The target is an outer membrane protein beta-barrel domain-containing protein from Dyadobacter.

Target sequence: MIRYFAAFLLILGMLGHSASAQEASITEWRKDREEAFDQPSKPTPREKKATEPSLPRWSAGLNGGYAYRLFRAGRVYSHDEQEYIKDLKSGIAFGGDIAYFPWKHVGFGLRYEMYKGKANLDSLQSEKVTIQHLSGALIHRSFLKNGKTAILTSLLLGYQPYENKSAVGAQQFTFSGKTMNWGVSVGIEQPISPKFALNLTGTAMMGAIYRLQRKTEFSTETLHLSKDDSVDLSRFSLTLGFRFL

Starting binder sequence: MSEVNRILFFLFLDKYQKAKEEGKPPELKVIEEDGETFYYYEFDLPGDVLLYFFFVVDSEGRLRRFARVRRKQ

All structures were computed, and every effect on binding was judged from a modelled interface rather than measured.

## Design 1

The binder received p.Val49Ile in strand 3 and p.Arg68Gln in strand 4. Val49 had packed against target Leu124, while Arg68 lay on target Tyr77 and formed a salt bridge with Glu81.

Predicted binding was essentially unchanged, so the starting binder remained the baseline. Ile49 still met Leu124, but Gln68 only grazed its partners. The salt bridge seemed dispensable, at least alongside Ile49.

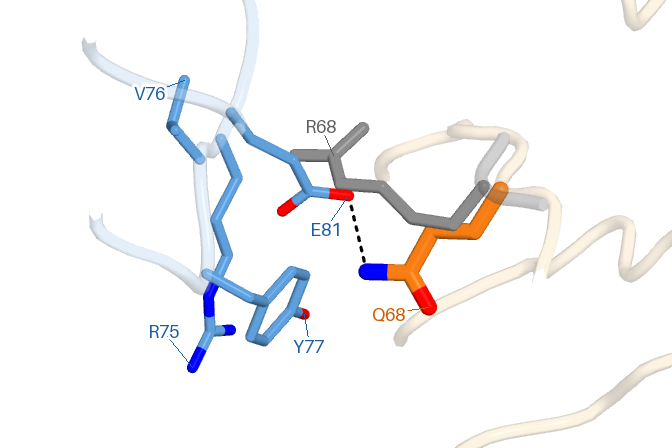
The p.Arg68Gln swap near target Tyr77 and Glu81, with the old side chain gray, the new one orange and target residues blue. Here and below, any dashes link polar atoms that lie close in one sampled model; some don't hold up in repeat predictions, and the text doesn't count them.

## Design 2

The only swap was p.Arg71His, in strand 4. Arg71 had hydrogen-bonded to target Ser123 and rested against Leu124.

This left predicted binding about the same, and the baseline stood. Histidine kept the packing without the hydrogen bond, suggesting that the bond contributed little.

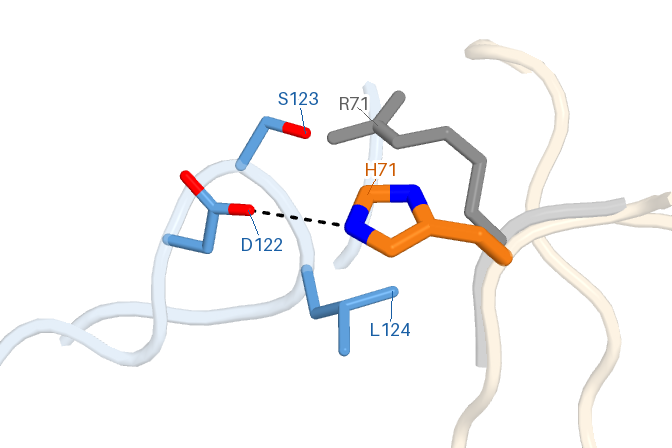
The p.Arg71His swap beside target Ser123 and Leu124.

## Design 3

This design combined p.Ser2Glu and p.Glu3Gln in the N-terminal loop with p.Arg70Ile in strand 4. Ser2 had hydrogen-bonded to the backbone of target Ala73, and Arg70 had paired with target Glu81. Glu3 had salt-bridged target Arg69, touched Phe71 and hydrogen-bonded to Tyr162 and Asn164, but sat near negatively charged Glu127.

The swaps were predicted to strengthen binding, and all entered the baseline. Glu2 lay against target Gly74, and Ile70 brushed Leu124. Gln3 hydrogen-bonded to the target backbone at Arg72, Asp228 and Ser230, while binder Asn5 gained a bond to Glu127. Relief of charge repulsion may have helped, though no swap was isolated.

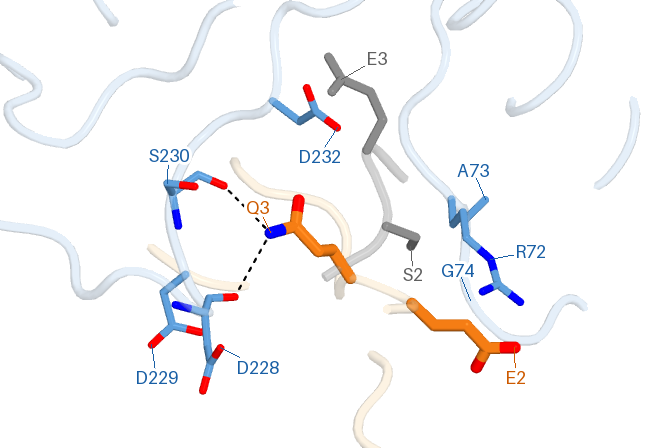
The p.Glu3Gln and p.Ser2Glu swaps near target Arg72, Gly74, Asp228 and Ser230, with the old binder laid onto the new pose.

## Design 4

Here p.Glu2Lys accompanied p.Phe10Leu in helix 1. Glu2 had touched target Gly74. Phe10 had nestled among target Phe175, Leu212, Leu223, Leu225 and Val231, with a backbone hydrogen bond to Arg214.

Predicted binding was much weaker, and both swaps were dropped. Lys2 barely reached the target, and Leu10 retained only Phe175 and Leu223. Leucine probably covered this hydrophobic patch less well than an aromatic ring, although the charge reversal may also have mattered.

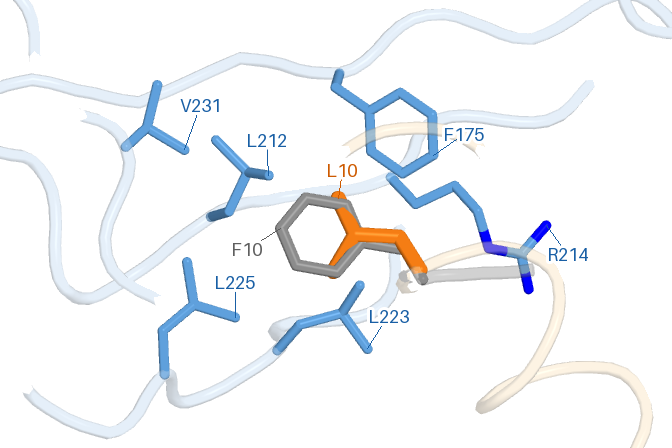
The p.Phe10Leu swap among target Phe175, Leu212, Leu223, Leu225 and Val231.

## Design 5

Helix 1 took both p.Arg6Glu and p.Phe10Leu. Arg6 had packed on target Asp229 and Val231 and hydrogen-bonded to the Asp229 backbone; Phe10 had occupied the hydrophobic patch.

The pair was predicted to weaken binding and was discarded. Leu10 kept most of the packing this time. Glu6 still touched Val231 but lost Asp229 and approached target Glu127, so repulsion plausibly contributed.

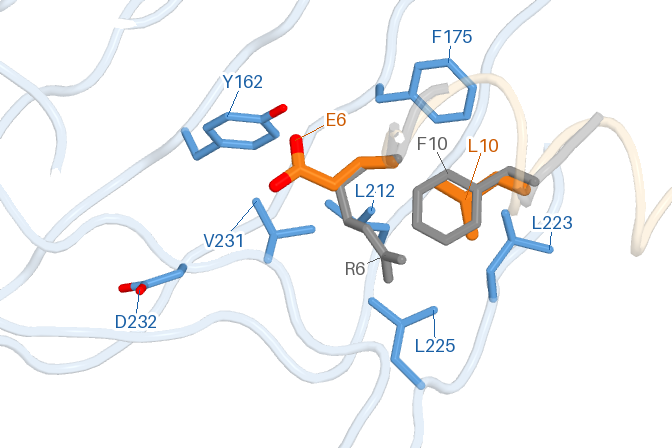
The p.Phe10Leu and p.Arg6Glu swaps near target Phe175, Leu212, Leu225 and Val231.

## Design 6

The swaps were p.Gln3Glu, p.Leu8Phe in helix 1, and p.Arg68Lys. Gln3 had bonded to the target backbone, Leu8 had touched target Val168, and Arg68 had engaged target Tyr77 and Glu81.

Predicted binding was far weaker, so none was kept. Phe8 added packing on target Gln125, while Lys68 scarcely reached its partners. Glu3 returned to target Arg69, Tyr162 and Asn164, close to Glu127, and binder Asn5 lost its bond to Glu127. This mirrored design 3, suggesting that an acid suited position 3 poorly despite its salt bridge.

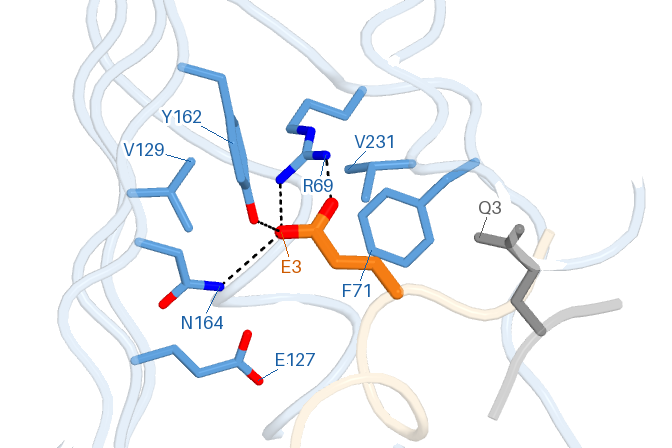
The p.Gln3Glu swap near target Arg69, Glu127, Tyr162 and Asn164, with the old binder laid onto the new pose.

## Design 7

A single swap, p.Ile7Val, shortened a side chain in helix 1. Ile7 had packed against target Glu127, Asn164, Ser166 and Phe175.

Predicted binding was stronger, and Val7 joined the baseline. Valine kept these contacts except Asn164. The smaller side chain may have fitted this partly polar site more comfortably, though the contacts alone did not explain the gain.

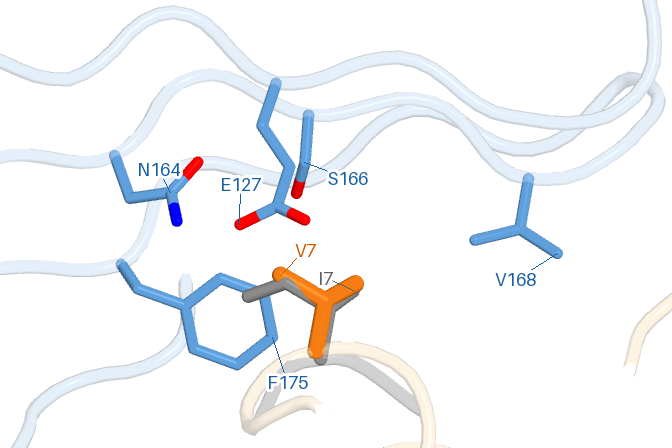
The p.Ile7Val swap against target Glu127, Asn164, Ser166 and Phe175.

## Design 8

This design carried p.Arg6Ile, p.Pro46Leu in a loop, and p.Val69Gly in strand 4. Arg6 had contacted target Asp229 and Val231. Pro46 had made a backbone hydrogen bond with target Ala170 and touched Gln171, while Val69 had packed on target Leu124 and Val168.

Together they were predicted to weaken binding, and the baseline was retained. Ile6 found target Tyr162, Phe175 and Val231, but Leu46 made no lasting contact and Gly69 hardly touched Leu124. Those losses, perhaps with added backbone flexibility, could have outweighed any benefit from Ile6.

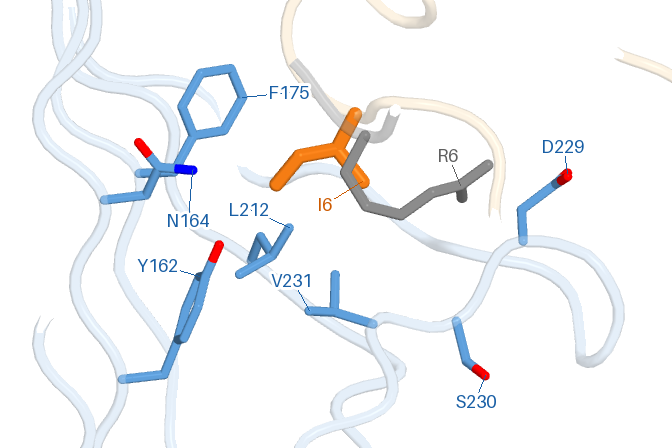
The p.Arg6Ile swap near target Tyr162, Phe175 and Val231.

## Design 9

In helix 1, p.Val7Met was joined by the strand 4 swaps p.Arg65Gln and p.Arg71Tyr. Val7 had met target Glu127, Ser166 and Phe175, Arg65 had salt-bridged target Asp229, and Arg71 had contacted target Ser123 and Leu124.

The combination was predicted to weaken binding greatly and was set aside. Tyr71 preserved the old contacts, Gln65 disengaged, and Met7 spread to target Gln125 and Val168. The binder shifted, and its Gln3 lost hydrogen bonds to the target backbone. Crowding at position 7 and the missing salt bridge were both plausible causes.

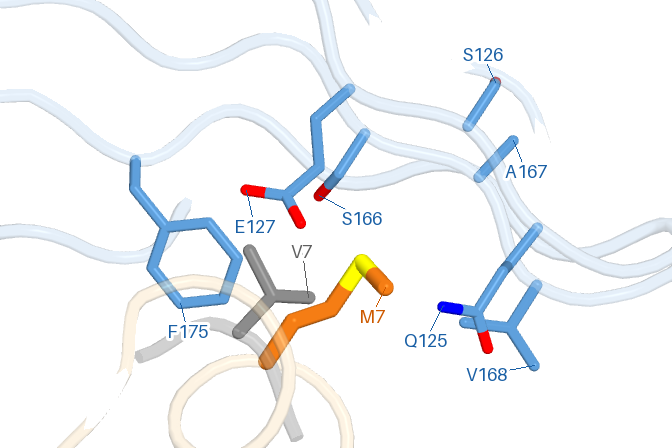
The p.Val7Met swap near target Gln125, Glu127, Ser166, Val168 and Phe175.

## Design 10

Next came p.Leu8Asn, p.Arg65Thr and p.Arg68Val. Leu8 had packed on target Gln125 and Val168, Arg65 had paired with target Asp229, and Arg68 had engaged target Tyr77 and Glu81.

Predicted binding was much weaker, and the swaps were abandoned. The binder could not be placed reliably, so its new contacts were unknown. Removing hydrophobic packing and charge pairing together may have cost too much.

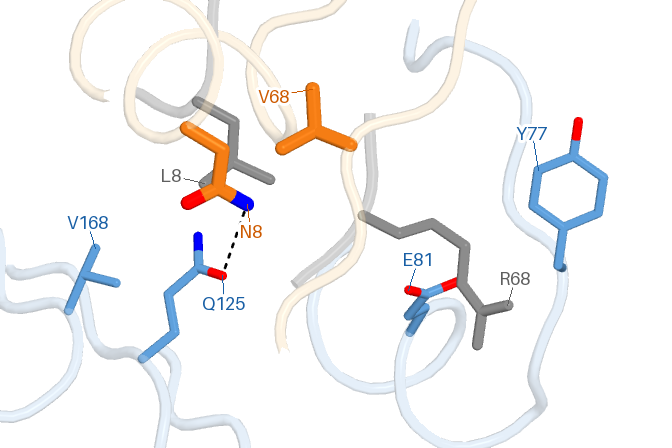
The p.Leu8Asn and p.Arg68Val swaps, shown with target Gln125, Val168, Tyr77 and Glu81.

## Design 11

This design grouped the N-terminal p.Met1Glu with p.Phe10Leu and p.Asp14Gln in helix 1. Met1 had grazed target Arg72, and Phe10 had filled the hydrophobic patch. Asp14 had salt-bridged target Arg214 while lying near Glu221.

Predicted binding was weaker, and the baseline stayed. Glu1 remained peripheral, Leu10 reached only target Phe175 and Leu223, and Gln14 touched Arg214 without a salt bridge. Avoiding the like charge of Glu221 apparently did not offset these losses.

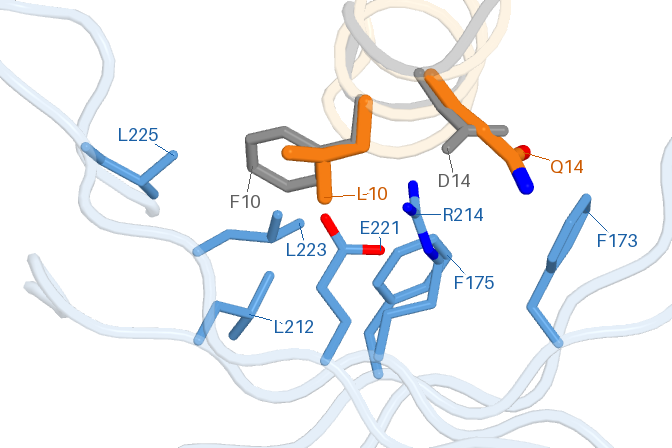
The p.Phe10Leu and p.Asp14Gln swaps near target Phe175, Arg214, Glu221 and Leu223.

## Design 12

Within helix 1, p.Arg6Ile was paired with p.Lys15Glu. Arg6 had contacted target Asp229 and Val231, whereas Lys15 had only skimmed target Gln171.

The pair was predicted to strengthen binding and was carried into the baseline. Ile6 packed against target Leu212, Leu225 and Val231, while binder Phe10 gave up Phe175 and Leu212. Glu15 had no stable partner. Hydrophobic packing at position 6 was the likelier explanation, although neither swap was tested alone. This also suggested that the other swaps had caused the setback in design 8.

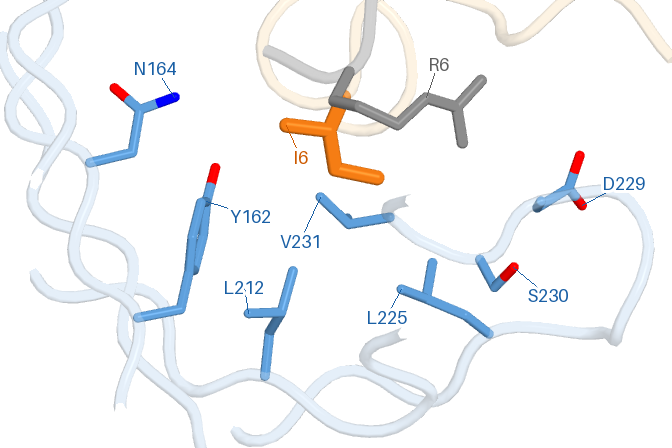
The p.Arg6Ile swap beside target Leu212, Leu225 and Val231.

## Design 13

The binder took p.Ile6Leu and, in strand 2, p.Glu36Asp. Ile6 had packed on target Leu212, Leu225 and Val231, and Glu36 had salt-bridged target Arg75.

Predicted binding held about level, and neither swap was adopted. Leu6 traded Leu225 for target Tyr162 and Phe175. The shorter Asp36 barely reached Arg75, which binder Phe38 now packed against. Position 6 seemed to accept either branched hydrophobic residue.

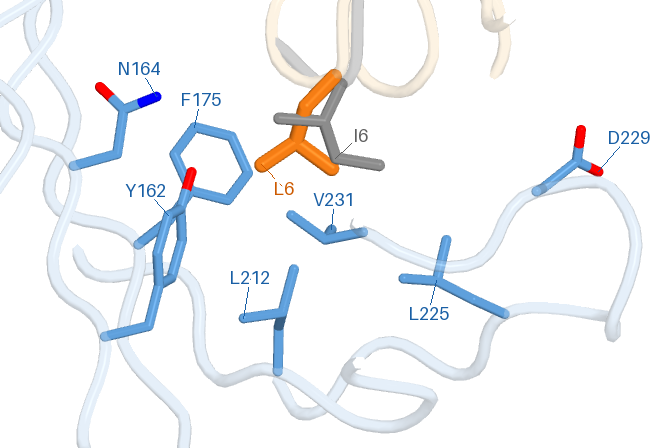
The p.Ile6Leu swap among target Tyr162, Phe175, Leu212, Leu225 and Val231.

## Design 14

The swaps were p.Glu2Ile, p.Leu8Lys and p.Phe10Leu. Glu2 had rested on target Ala73 and Gly74, Leu8 on target Gln125 and Val168, and Phe10 on target Leu223 and Leu225.

They were predicted to weaken binding, leaving the baseline in place. Ile2 moved to target Arg72, Lys8 lost Val168, and Leu10 exchanged Leu225 for Phe175. A charged residue probably suited the nonpolar Val168 poorly, though Leu10 was again a suspect.

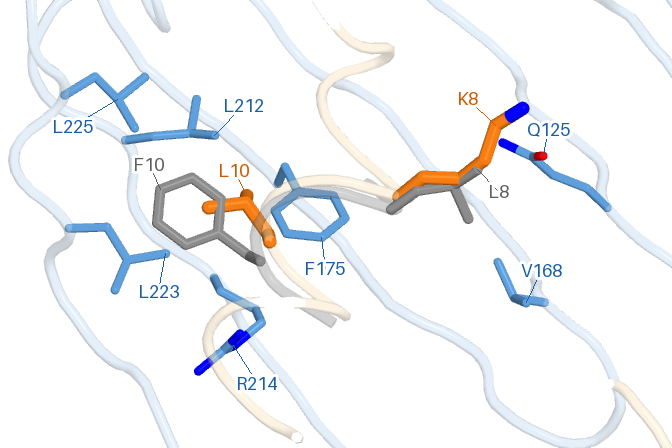
The p.Phe10Leu and p.Leu8Lys swaps near target Gln125, Val168, Phe175, Leu223 and Leu225.

## Design 15

Here p.Glu2Arg came with p.Phe38Met in strand 2 and p.Arg68Asp. Glu2 had touched target Ala73 and Gly74, Phe38 had grazed target Arg75 and Tyr77, and Arg68 had engaged Tyr77 and Glu81.

Predicted binding was weaker, and the swaps were not retained. Met38 stayed marginal. Arg2 kept the packing but approached target Arg72, while Asp68 faced target Glu81. Both reversals brought like charges together, a likely source of the loss.

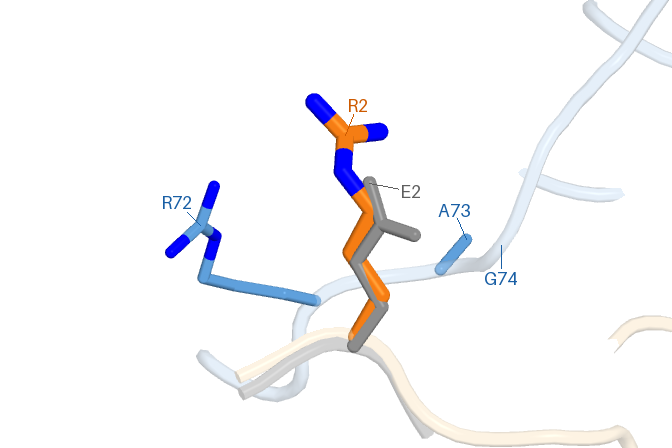
The p.Glu2Arg swap beside target Arg72, Ala73 and Gly74.

## The overall result

Design 12 was the best, with a confidently modelled interface and much stronger predicted binding than the start. It carried p.Ser2Glu, p.Glu3Gln, p.Arg6Ile, p.Ile7Val, p.Lys15Glu and p.Arg70Ile.

Final binder sequence: MEQVNIVLFFLFLDEYQKAKEEGKPPELKVIEEDGETFYYYEFDLPGDVLLYFFFVVDSEGRLRRFARVIRKQ

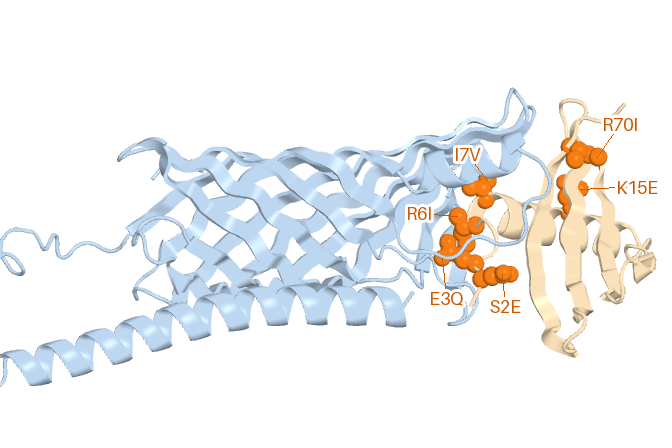
The whole final complex, with the target pale blue, the binder pale orange and side chains that differ from the start as orange spheres.

## What this target wants

The predictions favored a hydrophobic face on binder helix 1. Position 6 suited isoleucine or leucine against target Leu212 and Val231, and position 7 preferred compact valine beside target Glu127, Ser166 and Phe175, the only gain traced to a single swap. Leu8 and the unvaried Leu11 covered target Val168, while Phe10 met target Leu223 and Leu225. Every design with Leu10 had weaker predicted binding, though always alongside other swaps.

Around this face, the favored binder kept neutral Gln3 for hydrogen bonds to the target backbone, Pro46 against target Ala170 and Gln171, and Val69 against target Gln125. Binder Asp14 paired with target Arg214, and binder Arg65 with target Asp229. The polar contacts of binder positions 36, 68 and 71 appeared more expendable.

With the caution that most swaps came in groups, the predictions argued against acids at binder positions 3, 6 and 68, positive charge at position 2, bulk at position 7, and polar or charged side chains at position 8.